Biochemist: The target is a Roadblock/LAMTOR2 domain-containing protein from a Candidatus Lokiarchaeota archaeon, possibly just one domain of it. The site combines a helical surface with neighboring loops, and the binder is a nanobody.

Target sequence: MDSIQIEKLSKELIKLETVLGIIGIVLVNRNGLTITSRVPRTINEKKMGALAATMFEAMETAIEELNEDIINITVEYDEYQLVVMGATNQVILVTLIEYNIDLGITLIEVEETLNIIQDLIRDDKNVD

Starting nanobody: EVQLVESGGGLVQAGGSLRLSCVASGILIDDDVLAWYRQPPGNERDWVATIFLDLTMYADSVKGRFTVSRDNAKNTLYLQMNSLEPEDTATYYCWDNDREIWGQGTLVTVSS

Structural biologist: Numbering runs sequentially along each chain, without an antibody scheme. All structures and outcomes here are computed, and none has been confirmed by experiment. Every edit is to the binder and is judged against the parent sequence, the best design so far.

Biochemist: Does F52→I, in CDR2, hurt or help binding?

Structural biologist: Neither, by prediction. Isoleucine lies against target K47, A50 and L51 just as phenylalanine does, suggesting that this greasy patch does not require an aromatic ring. The parent keeps F52.

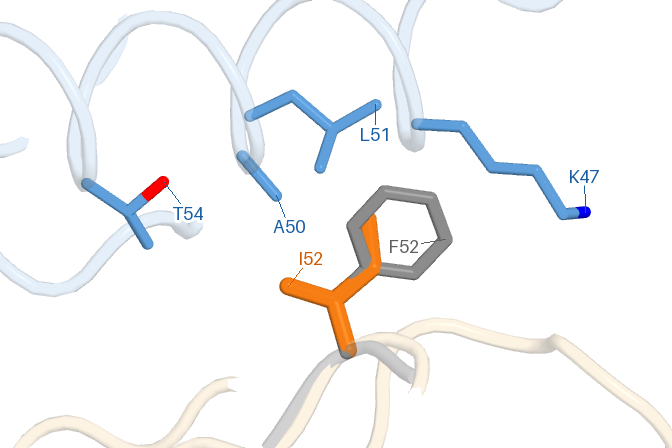
F52→I near target K47, A50 and L51, with the old side chain gray, the new one orange and target residues blue. In every panel, a dashed line is a polar contact in that particular model; the text follows the consensus of the predictions, so the two can differ.

Biochemist: Would D98→N, in CDR3, be a step backward?

Structural biologist: Yes, predicted binding worsens sharply. D98 forms a salt bridge with target K47, and the variant has no reliable placement on the target. Asparagine is similar in size but neutral, so the charge probably matters. D98 stays.

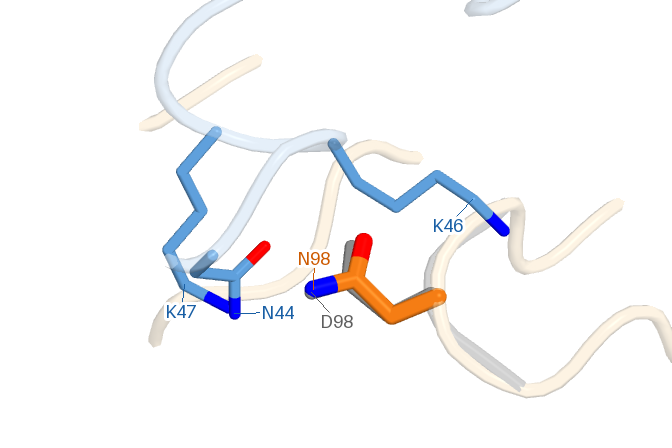
D98→N overlaid on the parent's pose, near target N44, K46 and K47.

Biochemist: Does T50→F, in CDR2, gain or lose affinity?

Structural biologist: It loses a great deal of predicted affinity, and no convincing complex emerges. T50 hydrogen-bonds to the backbone of target N31. Phenylalanine has no hydroxyl to offer and may also crowd that loop, so we keep threonine.

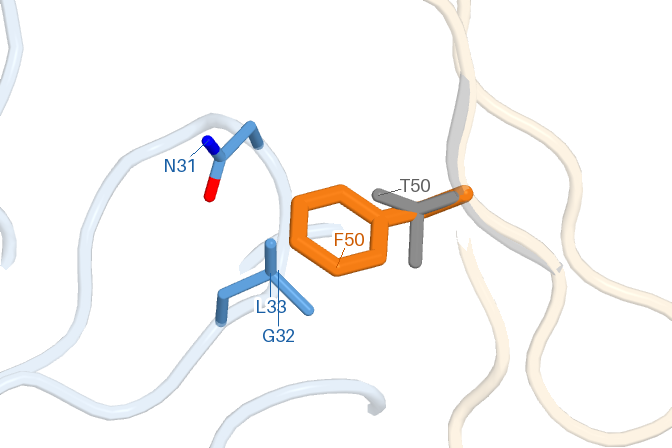
T50→F overlaid on the parent's pose, near target N31, G32 and L33.

Biochemist: Is binding diminished with D31→G + T50→V?

Structural biologist: Yes, greatly in the prediction, which leaves the binding mode uncertain. Glycine removes a CDR1 salt bridge to target K47, while valine keeps threonine's shape without its hydroxyl. Either loss could be responsible, and neither edit is kept.

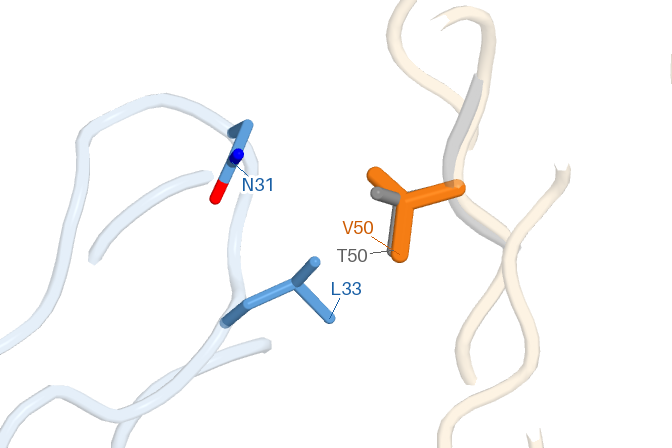
T50→V overlaid on the parent's pose, near target N31 and L33.

Biochemist: Does V33→S, in CDR1, improve or worsen binding?

Structural biologist: It is predicted to worsen it severely. V33 rests against target K47 and A50, whereas the serine variant finds no dependable fit. A smaller, polar side chain presumably leaves that nonpolar contact unfilled. V33 remains.

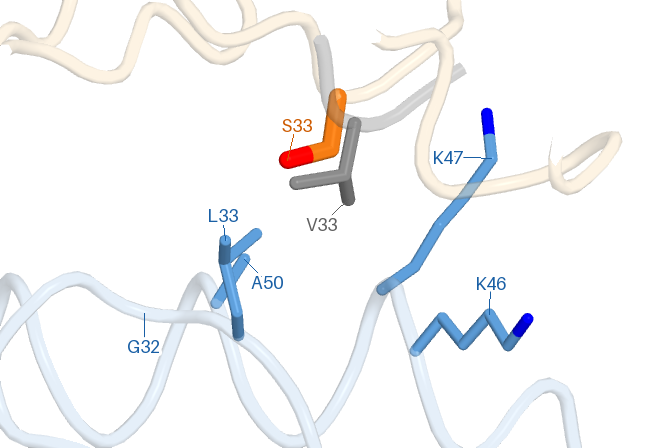
V33→S near target K46, K47 and A50.

Biochemist: How does A35→V, also in CDR1, compare with the parent sequence?

Structural biologist: It matches it closely in predicted affinity. Both side chains touch target L33. Binder D31 and D32 lose their salt bridges to target K47, though D31 trades its packing there for a backbone hydrogen bond. The extra bulk seems tolerated without benefit, so A35 stays.

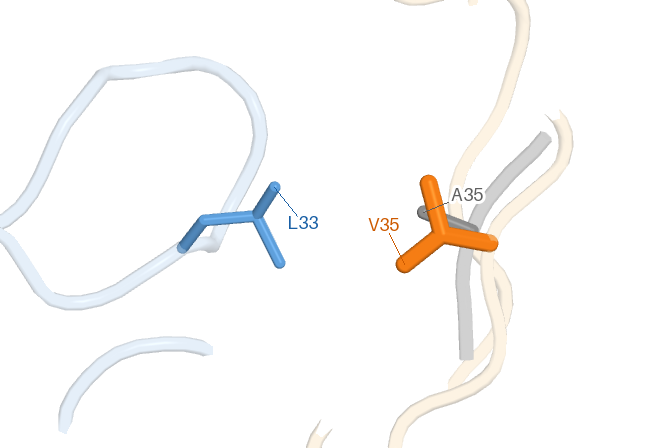
A35→V beside target L33.

Biochemist: Does D32→I + F52→L hurt or help?

Structural biologist: It hurts predicted binding. I32 gives up the salt bridge to target K47 and makes no lasting contact, while L52 holds target K47 and L51 but misses A50. Binder D31, V33 and D98 also lose contacts with K47. That broad loosening may explain it, but I cannot separate the edits. Both are dropped.

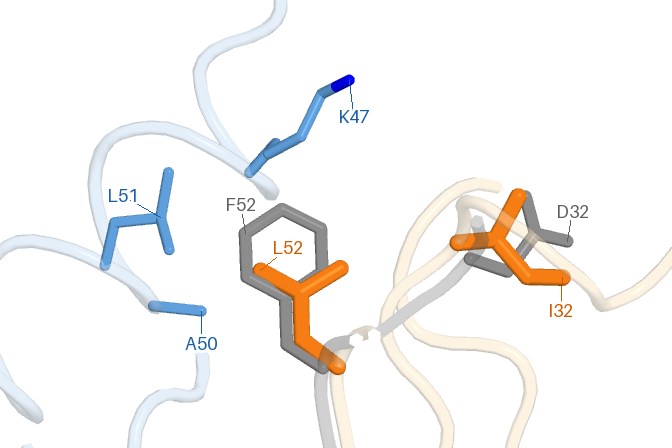
D32→I + F52→L near target K47, A50 and L51.

Biochemist: Would V33→L set the binder back?

Structural biologist: Yes, a long way in the model. Valine's fit against target K47 and A50 gives way to an unresolved docking arrangement. With both serine and leucine faring badly, I infer a snug space suited to a compact hydrophobic residue. Valine is retained.

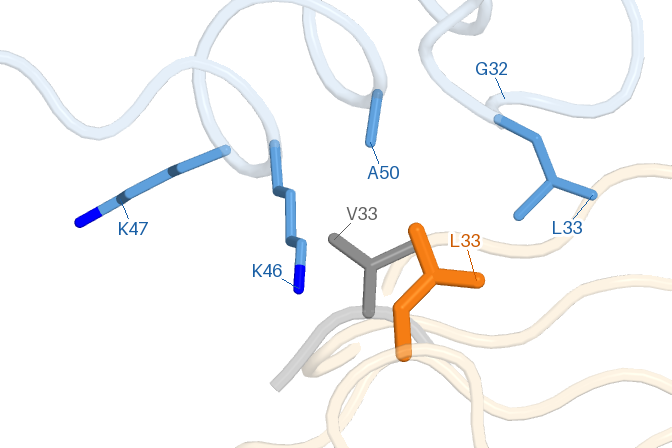
V33→L near target K46, K47 and A50.

Biochemist: Does N97→D, in CDR3, gain or lose affinity?

Structural biologist: It gains predicted affinity. Aspartate preserves asparagine's packing on target L33 and its backbone hydrogen bond to target K46, then adds a salt bridge to that lysine. Binder V33 also reaches K46. Adding a complementary charge without changing shape is the likely advantage. This becomes the parent sequence.

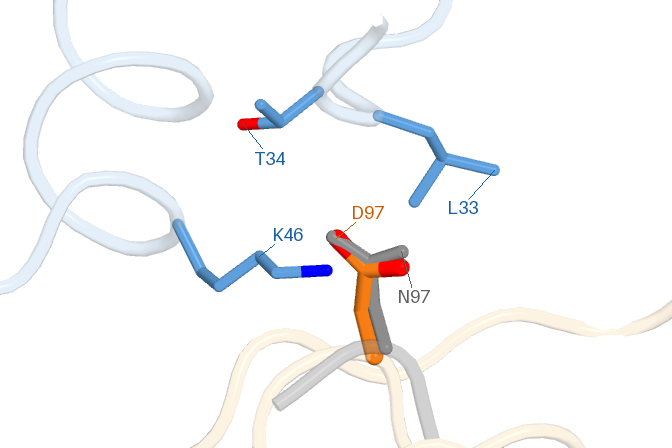
N97→D near target L33, T34 and K46.

Biochemist: Is binding diminished with M57→R + D98→E?

Structural biologist: No, it is predicted to be enhanced. In CDR2, M57 lies across target N31, G32, A53 and T54. Arginine keeps N31 and A53, hydrogen-bonds to the backbones of target R30 and A53, and pairs with target E57.

E98 retains the parent's hydrogen bond to target N44 and salt bridge to K47, and its longer chain now leans on both K46 and K47. Binder D32 loses its salt bridge. Either edit could supply the gain, and both carry forward.

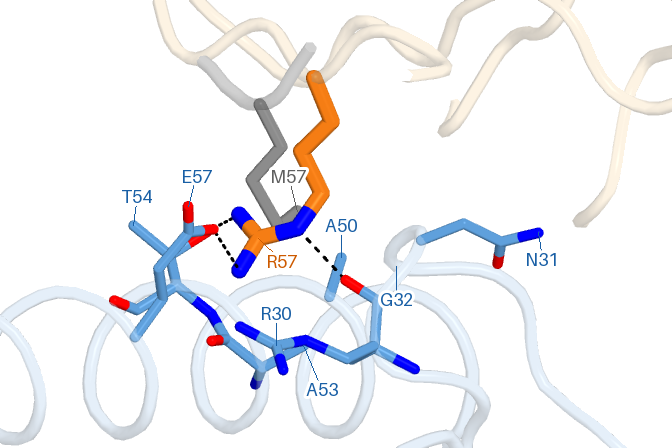
M57→R near target R30, N31, A53 and E57.

Biochemist: Does L55→W, in CDR2, improve or worsen binding?

Structural biologist: It improves it in the prediction. Leucine touches only target T54, but tryptophan spreads over target N31, G32, A53, T54 and E57 and hydrogen-bonds to E57. That coverage apparently outweighs two lost contacts, binder V33 with target K46 and binder R57 with the target A53 backbone. W55 joins the parent sequence.

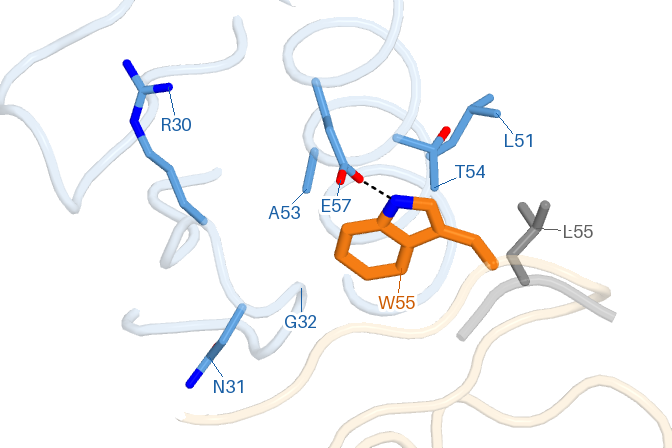
L55→W near target N31, G32, A53, T54 and E57.

Biochemist: How does E100→V, in CDR3, compare with that parent?

Structural biologist: Predicted affinity is about level. Valine only grazes target K46, where glutamate forms a salt bridge, and binder D97 loses its own bridge to K46. The contacts do not explain why this costs so little, and they caution against crediting charge pairing alone for D97's benefit. E100 stays.

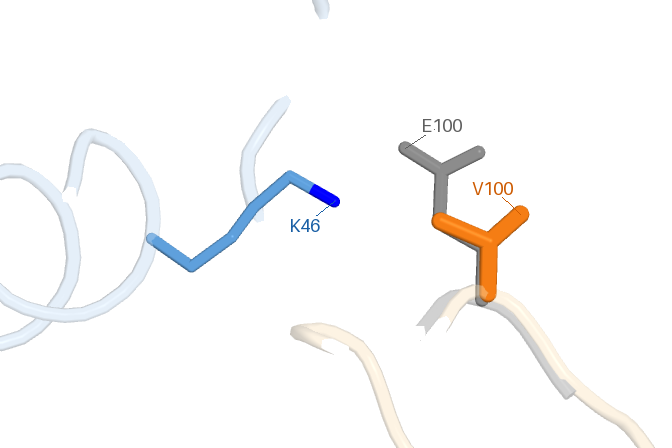
E100→V beside target K46.

Biochemist: Does T50→A + F52→Y hurt or help?

Structural biologist: It hurts, according to the model. Alanine loses the hydrogen bond to the target N31 backbone and scarcely reaches target N31 or L33. Tyrosine keeps phenylalanine's partners. Elsewhere, binder R57 gains packing on target N31 and E57, while binder D31 loses packing on K47. The missing threonine hydroxyl would fit every variant at position 50, but it is not isolated here. Neither edit is adopted.

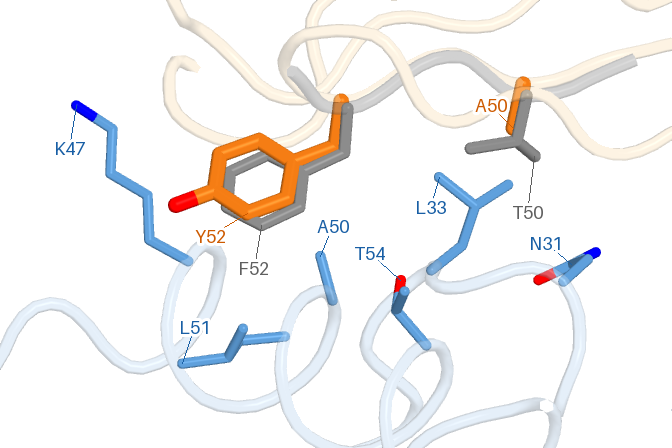
T50→A + F52→Y near target N31, L33, K47, A50 and L51.

Biochemist: Would D31→E + W55→I be a step backward?

Structural biologist: Yes, predicted binding worsens. E31 keeps the salt bridge to target K47 but not the packing. I55 touches only target T54, as leucine does, although binder R57 recovers contacts with target N31 and A53. I suspect the loss of tryptophan's broad face, though E31 may contribute. The parent is unchanged.

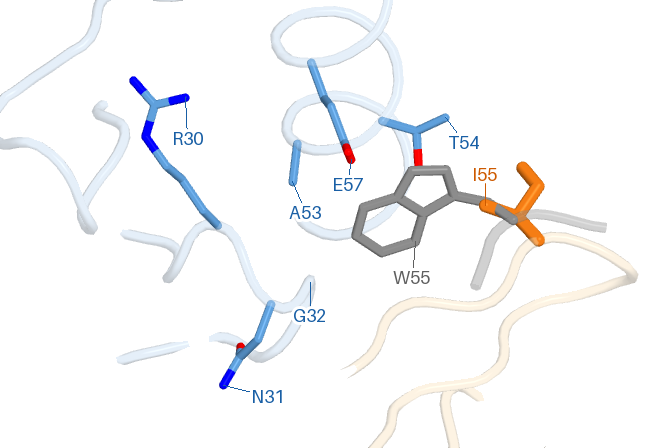
W55→I near target N31, G32, A53, T54 and E57.

Biochemist: Does D97→T gain or lose affinity?

Structural biologist: It loses predicted affinity. In this parent, D97 touches target L33, hydrogen-bonds to the target T34 backbone, and holds K46 through both a salt bridge and a backbone hydrogen bond. Threonine keeps only the last. Nearby packing shifts too, with binder W47 replacing A35 against target L33. Aspartate's shape and charge together seem to suit this spot, so it stays.

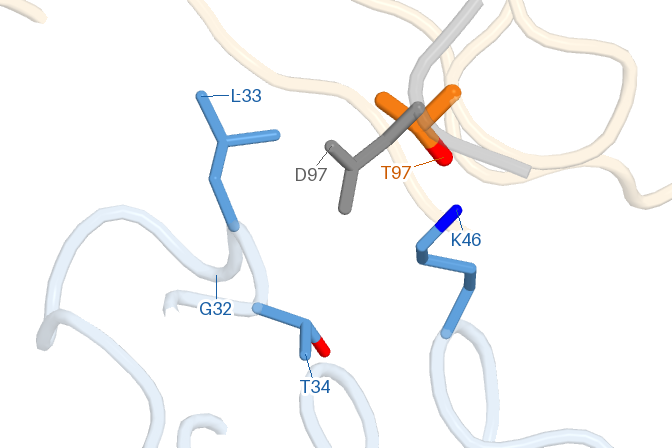
D97→T near target L33, T34 and K46.

Biochemist: Is binding diminished with R57→D?

Structural biologist: Yes, predicted binding falls steeply. Arginine's hydrogen bond to the target R30 backbone disappears, and aspartate puts a negative charge beside target E57. Repulsion is a plausible cause. Farther away, binder D31 loses its packing on target K47, and E98 its salt bridge there. We keep R57.

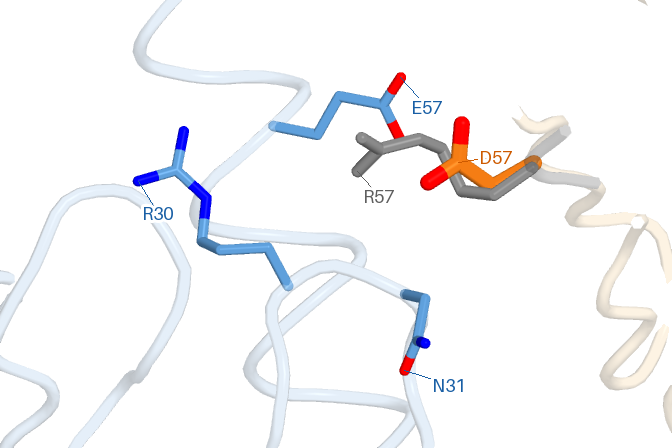
R57→D near target R30, N31 and E57.

Biochemist: Does D97→Y + E98→D improve or worsen binding?

Structural biologist: It worsens predicted binding drastically, leaving no trustworthy complex. In the parent, these positions engage target L33, T34, N44, K46 and K47. Earlier parents accommodate D98, so the bulky, uncharged tyrosine is the likelier cause, though it is never tried alone. Both edits are discarded.

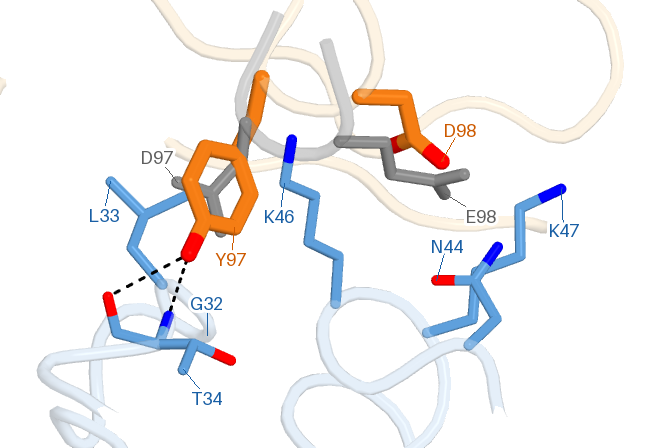
D97→Y + E98→D near target L33, T34, N44, K46 and K47.

Biochemist: Which design is best overall?

Structural biologist: The one carrying L55→W + M57→R + N97→D + D98→E. Its predicted binding is far better than the starting nanobody's, and its interface is modelled with confidence.

Final nanobody: EVQLVESGGGLVQAGGSLRLSCVASGILIDDDVLAWYRQPPGNERDWVATIFLDWTRYADSVKGRFTVSRDNAKNTLYLQMNSLEPEDTATYYCWDDEREIWGQGTLVTVSS

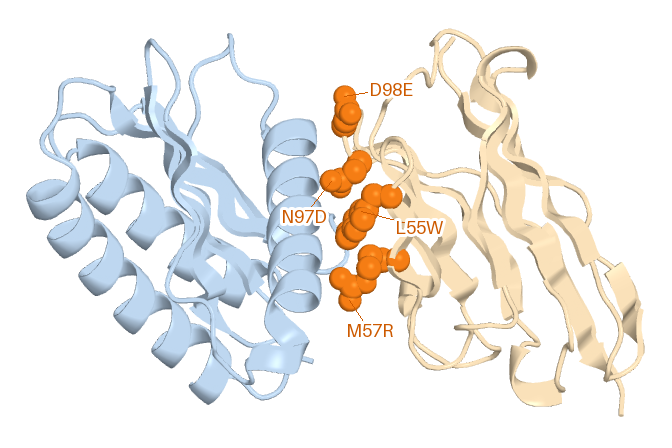
The final complex, with the target pale blue, the binder pale orange and side chains that differ from the start shown as orange spheres.

Biochemist: So what does this target want from a binder?

Structural biologist: The predictions favor acidic residues facing target K46 and K47, especially aspartate at binder 97 and an acid at 98. Binder D31 and E100 also pair with these lysines, but not every salt bridge counts, and E100 appears dispensable.

Against target A50 and its neighbors, they favor a compact valine at binder 33 and a sizeable hydrophobic residue at 52, either phenylalanine or isoleucine. Binder A35 and framework Y37 cover target L33, while framework W47 meets target N31, though neither framework position is varied.

Along the target's R30 to G32 loop and the helix bearing T54 and E57, they favor threonine at binder 50 and arginine at 57 to hydrogen-bond with the backbone, and a broad tryptophan at 55. They disfavor an acid at binder 57, neutralizing 98, a bulky ring at 50, threonine at 97, and either serine or leucine at 33.